# Antibody Fv design against Devosia ribonuclease VapC

The target is ribonuclease VapC from Devosia: MSGFLIDTNVVSETRKRNASPAAMDYLSRLESEHTYISVLTLGELRRGVVAKQATDKIMAAEFQSWLDDIEREYVGRTLTITAEIAHRWGEITSDRTRPVVDSLIAATAIVHGLTVVTRNVRDYQTLGIPVINPWN

The starting Fv, numbered sequentially along each chain: VH: EVQLLESGGGLEQPGGSLRLSCVVSGFPLRDHGMNWVRQAPGKGLEWVAIILHIFGSKYHADSVKGRFTISRDDSKNTLFLQMNNLRAEDTAVYYCTTLITTDDGEYEDFWGQGTLVTVSS VL: DIVMTQSPLSLPVSPGEPASISCRSTQSLEYDDYNNLDWYLQKPGQSPQLLIYLASNRASGVPDRFSGSGSGTYFTLKISRVEAEDFGVYYCVQDLYLSYTFGQGTKLEIK

All structures and binding effects here are computed predictions, not measurements.

## VH Ser57→Ile + VL Tyr31→Trp

VH Ser57 hydrogen-bonds to target Asp69, and VL Tyr31 rests against target Met59. Replacing both severely impairs predicted binding, so the starting design remains the template. No reliable complex emerges; the lost hydroxyl at VH 57 or the larger VL ring could be responsible.

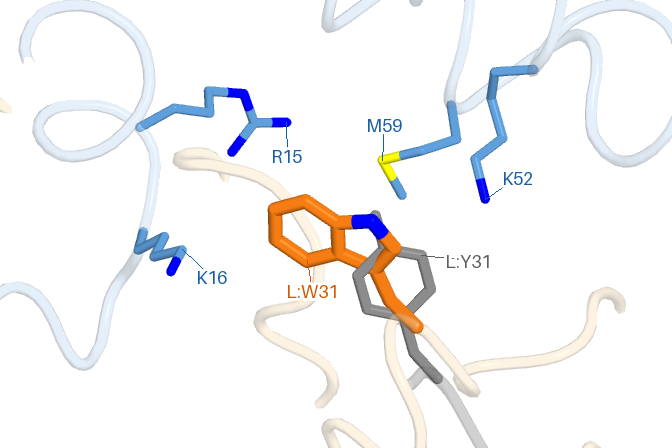
VL Tyr31→Trp, with the old side chain gray, the new one orange, and target Arg15, Lys16, Lys52 and Met59 blue. Only one of the repeated predictions is pictured each time, with dashes for its possible hydrogen bonds; some don't hold up in repeat predictions, and the text doesn't count them.

## VH Asp31→Leu + VL Leu98→Ile + VL Ser99→Arg

VH Asp31 hydrogen-bonds to target Ser28 near the like-charged Asp25. VL Leu98 meets target Arg17 and Glu62 through backbone and side chain, while VL Ser99 only grazes them.

Our model suggests that this variant hinders recognition, and it is dropped. VH Leu31 contacts target Met24 and Asp25, and VL Arg99 forms a salt bridge with target Glu62. VL Ile98 keeps the backbone bonds but loses packing against target Arg17, so its branching may fit poorly.

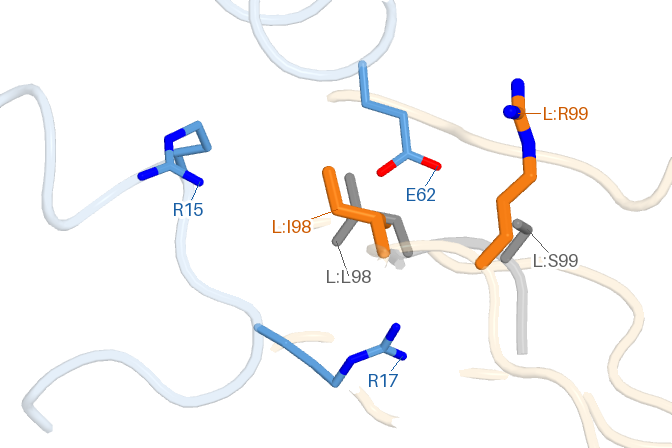
VL Leu98→Ile + VL Ser99→Arg beside target Arg15, Arg17 and Glu62.

## VH Phe55→Tyr + VH Thr101→Val + VL Asp95→Gly

VH Phe55 sits among target Thr14, Ile70, Glu73 and Tyr74. VH Thr101 skims target Asn18 and Pro21, and VL Asp95 hardly reaches target Arg17.

Introducing these mutations increases predicted affinity, and the variant becomes the template. VH Tyr55 keeps the ring contacts and adds a hydrogen bond to target Tyr74, while VH Val101 lays a nonpolar surface on target Pro21. Either could explain the gain; VL Gly95 stays peripheral.

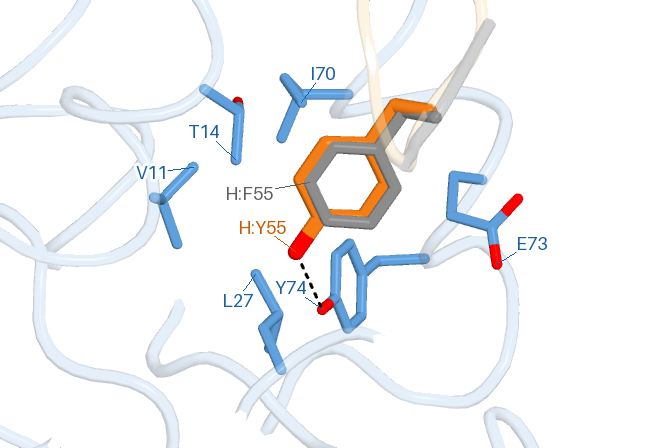
VH Phe55→Tyr among target Thr14, Ile70, Glu73 and Tyr74.

## VH Asp31→Glu + VH Tyr55→Gly + VL Tyr31→Ser

VH Asp31 contacts target Met24 and Ser28, VH Tyr55 occupies the site beside target Tyr74, and VL Tyr31 leans on target Lys52 and Met59. The predicted effect is much weaker binding, so the template stands. The model cannot place the variant reliably, plausibly because two aromatic rings leave the interface at once.

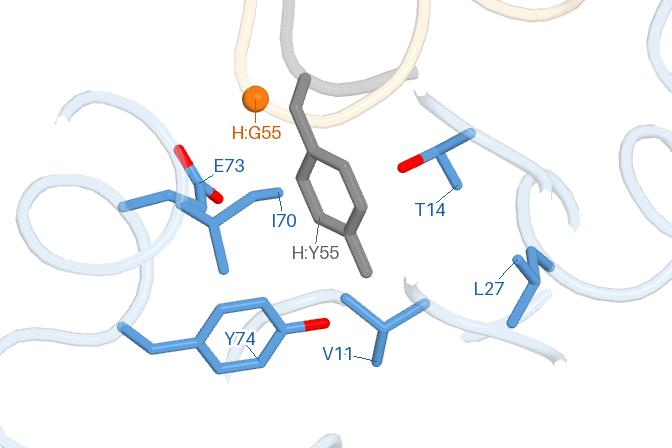
VH Tyr55→Gly among target Thr14, Ile70, Glu73 and Tyr74.

## VH Asn35→Gln + VL Tyr100→Val

VH Asn35 has no consistent target contact, whereas VL Tyr100 lies against target Arg17 and hydrogen-bonds to it. The pair hardly moves predicted binding and is not kept. VL Val100 largely lets go of the arginine, but the longer VH Gln35 hydrogen-bonds to it, perhaps compensating.

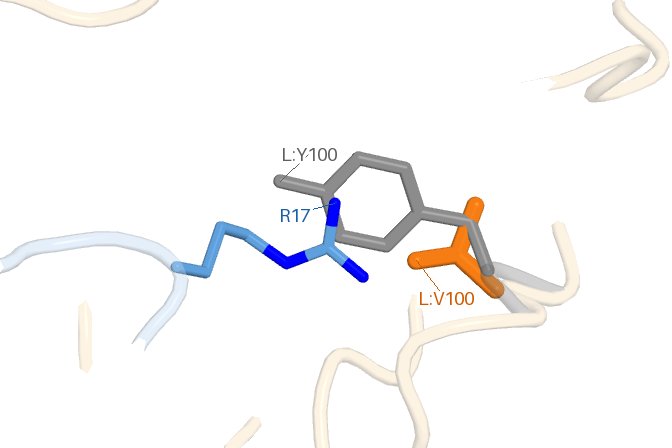
VL Tyr100→Val beside target Arg17.

## VH Asp31→His + VH Tyr59→Leu

VH Asp31 bonds to target Ser28 near Asp25. VH Tyr59 contacts target Glu62 and Ser65 and hydrogen-bonds to the target backbone at Glu62 and Trp66.

Our model suggests that recognition is essentially unaffected, and the template stays. VH His31 keeps its bond without the negative charge, while VH Leu59 retains only packing against target Glu62. Relief of repulsion may offset the lost bonds, or neither may matter much.

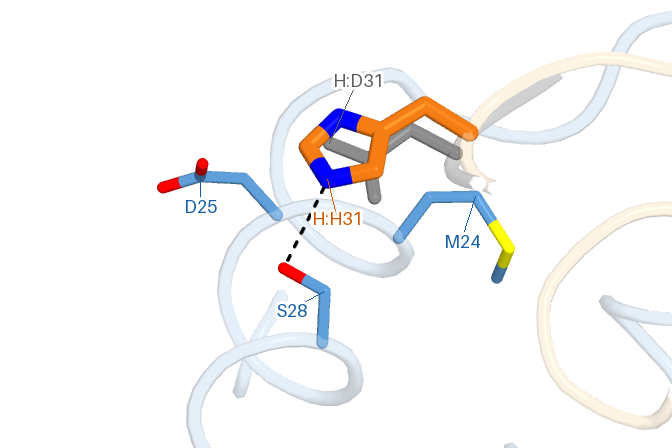
VH Asp31→His beside target Met24, Asp25 and Ser28.

## VH Ser57→Pro + VL Tyr31→Phe + VL Leu96→Thr

VH Ser57 bonds to target Asp69, while VL Tyr31 and VL Leu96 both cover target Met59. These mutations sharply decrease predicted affinity and are discarded. No trustworthy arrangement is available to inspect, but proline cannot donate serine's hydrogen bond and may distort CDR-H2, and threonine offers the methionine less nonpolar surface.

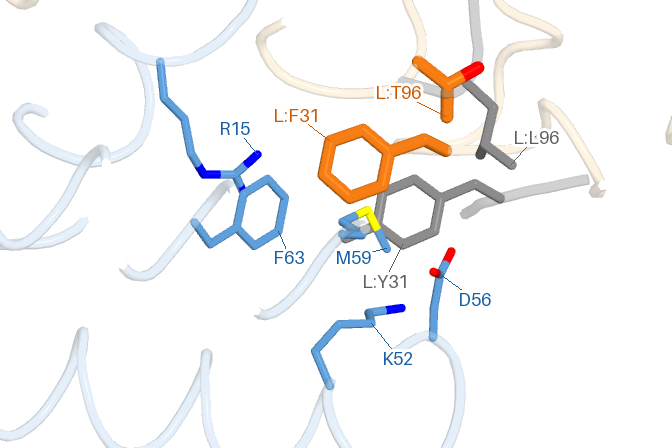
VL Tyr31→Phe + VL Leu96→Thr near target Lys52, Met59 and Phe63.

## VH Tyr55→His + VL Leu98→Ile

VH Tyr55 hydrogen-bonds to target Tyr74, and the VL Leu98 backbone bonds to target Arg17 and Glu62. Binding is expected to weaken, so the template is retained. VH His55 keeps its neighbours but loses the hydrogen bond, a plausible cost. VL Ile98 preserves leucine's contacts, yet the adjacent VL Tyr97 loses its backbone bond to target Arg17, so either mutation may contribute.

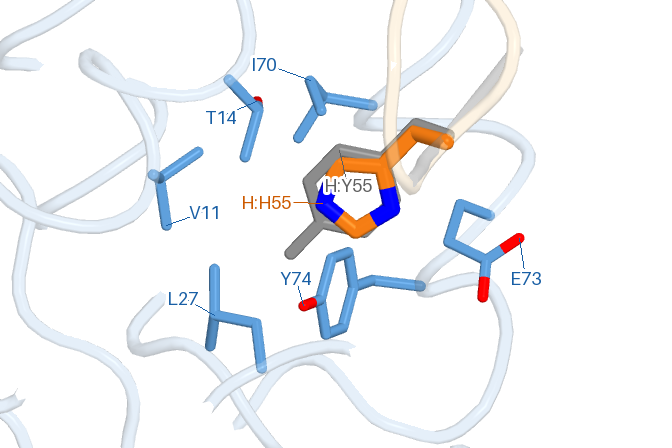
VH Tyr55→His among target Thr14, Ile70, Glu73 and Tyr74.

## VL Tyr97→His + VL Leu98→Phe

In CDR-L3, VL Tyr97 spans target Asp56, Ile58, Met59 and Glu62, and VL Leu98 also touches that glutamate. Both backbones bond to target Arg17.

The pair improves predicted binding and is carried forward. VL His97 keeps a hydrogen bond to target Asp56, and the larger VL Phe98 reaches target Arg15. Nearby, VL Gln27 bonds to target Asp56, VL Tyr31 meets target Phe63, and VL Asp38 forms a salt bridge with target Arg17. These gains apparently outweigh several lost hydrogen bonds to target Arg17 and Asn18.

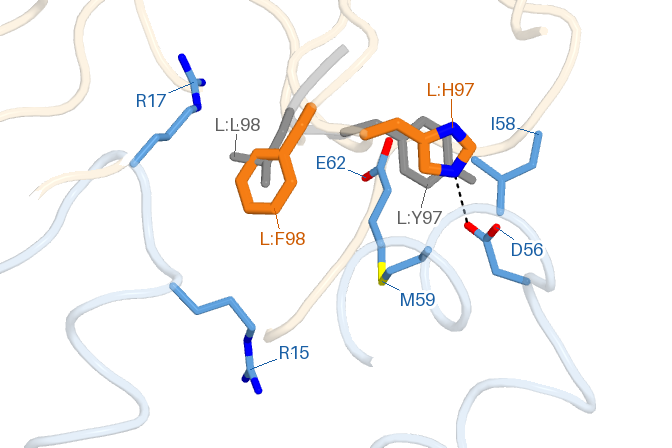
VL Tyr97→His + VL Leu98→Phe near target Arg15, Arg17, Asp56 and Glu62.

## VH Asp31→Ser + VH Leu52→Asn + VH Tyr59→Gly

VH Asp31 bonds to target Ser28, VH Leu52 brushes target Thr14, Arg15 and Trp66, and VH Tyr59 engages target Glu62 and Trp66. Our model suggests that recognition suffers greatly, and the variant is dropped. Without a credible complex the cause is uncertain, though glycine removes the packing that both tyrosine and leucine provide at VH 59.

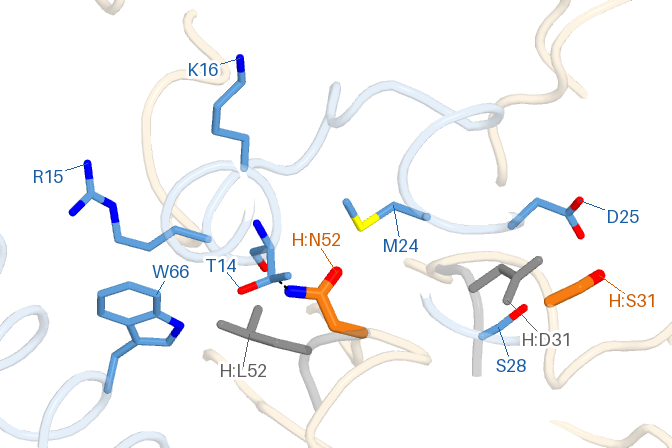
VH Leu52→Asn + VH Asp31→Ser near target Arg15, Asp25, Ser28 and Trp66.

## VH His53→Phe + VH Tyr59→Ala + VL Ser99→Met

VH His53 bonds to the backbone of target Thr14 and contacts target Ala19 and Met24. VH Tyr59 and VL Ser99 both hydrogen-bond to target Glu62.

Introducing the three mutations greatly decreases predicted affinity, so the template holds. VH Phe53 and VL Met99 still pack against the target, while VH Ala59 scarcely reaches it. All three positions lose their hydrogen bonds, which together probably cost more than new contacts elsewhere repay.

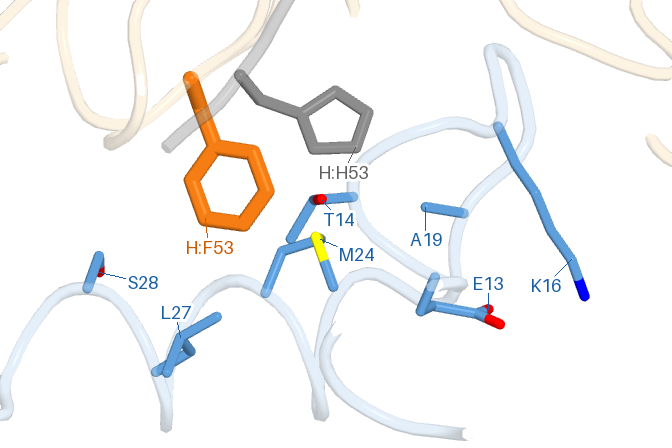
VH His53→Phe beside target Thr14, Ala19 and Met24.

## VH Tyr55→Phe + VL Tyr31→Phe + VL Asp38→Ser

VH Tyr55 bonds to target Tyr74, VL Tyr31 contacts target Lys52, Met59 and Phe63, and VL Asp38 pairs with target Arg17.

The expected effect is far weaker binding, and the variant is set aside. Both phenylalanines preserve the packing, but the hydrogen bond and salt bridge disappear. Those polar links seem important, since renewed hydrogen bonds from CDR-L3 to target Arg17 do not rescue the variant.

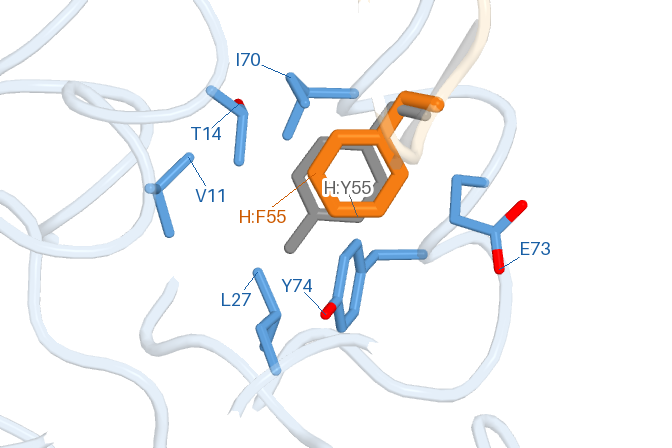
VH Tyr55→Phe among target Thr14, Ile70, Glu73 and Tyr74.

## VH Gly33→His + VH His53→Ala + VL Asn36→Gln

VH Gly33 makes no lasting contact, VH His53 engages target Thr14, Ala19 and Met24, and VL Asn36 grazes target Arg17.

This combination improves predicted binding and becomes the template. VH His33 hydrogen-bonds to the backbone of target Lys16, and VL Gln36, one methylene longer than asparagine, bonds to target Arg17. VH Ala53 gives up most of histidine's contacts, suggesting they are dispensable when the target loop is held elsewhere.

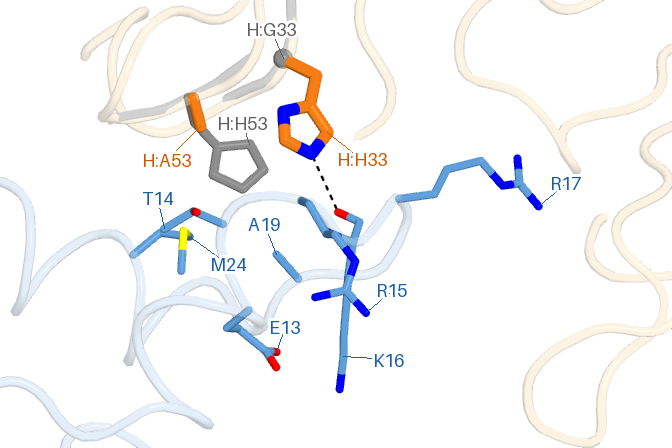
VH His53→Ala + VH Gly33→His near target Thr14, Lys16, Arg17 and Met24.

## VH Ile54→Tyr + VH Tyr55→Asn + VH Val101→Ile

VH Ile54 nestles against target Thr14, Met24, Leu27 and Ser28. VH Tyr55 fills its site beside target Tyr74, and VH Val101 covers target Asn18 and Pro21.

Our model suggests that these mutations hinder recognition, and they are not kept. Of those target contacts, VH Tyr54 retains Thr14 and Leu27 and VH Ile101 only Pro21, while VH Asn55 touches just target Ile70. Poorer fit probably outweighs the extra contacts VH His33 gains.

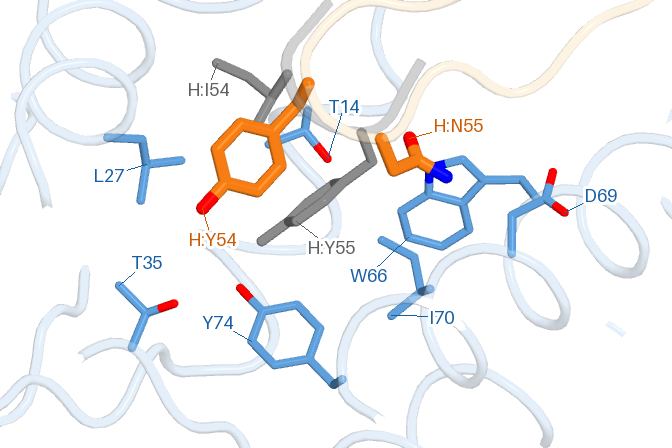
VH Tyr55→Asn + VH Ile54→Tyr near target Thr14, Leu27, Ile70 and Tyr74.

## What the predictions favor

The best design combines VH Gly33→His + His53→Ala + Phe55→Tyr + Thr101→Val with VL Asn36→Gln + Asp95→Gly + Tyr97→His + Leu98→Phe. Its interface is confidently modelled, and its predicted binding is far better than the starting design's.

Its sequence: VH: EVQLLESGGGLEQPGGSLRLSCVVSGFPLRDHHMNWVRQAPGKGLEWVAIILAIYGSKYHADSVKGRFTISRDDSKNTLFLQMNNLRAEDTAVYYCTTLIVTDDGEYEDFWGQGTLVTVSS VL: DIVMTQSPLSLPVSPGEPASISCRSTQSLEYDDYNQLDWYLQKPGQSPQLLIYLASNRASGVPDRFSGSGSGTYFTLKISRVEAEDFGVYYCVQGLHFSYTFGQGTKLEIK

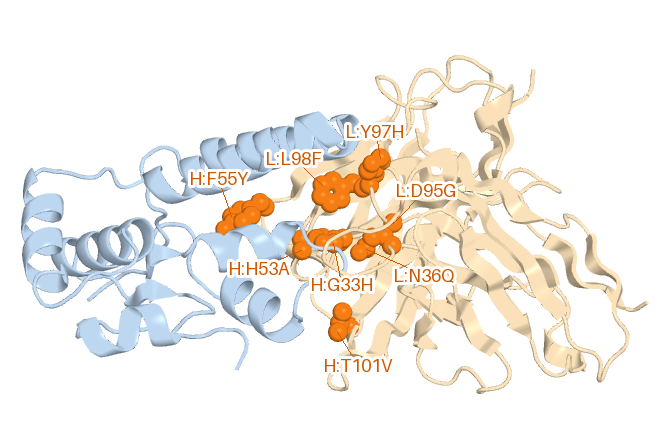
The final complex, with the target pale blue, the binder pale orange, and side chains that differ from the start as orange spheres.

No mutation is tested alone, so individual preferences are inferences. On VH, the predictions favor Tyr55, whose ring packs between target helices while its hydroxyl bonds to target Tyr74. They also favor aliphatic Ile54 and Val101, a small donor at 57 for target Asp69, and enough bulk at 59 to reach target Glu62.

The target's Lys16–Arg17 loop suits polar partners with sufficient reach: VH His33, VL Gln36 and the acidic VL Asp38. The target surface from Asp56 to Phe63 suits the rings of VL Tyr31, His97 and Phe98, with VL Ser99 bonding to target Glu62.

The predictions argue against replacing VH Tyr55, VH Ser57 or VL Tyr31, shrinking VH 59 to alanine or glycine, or placing isoleucine at VL 98. Preserved packing alone appears insufficient when the accompanying hydroxyls and charges are removed.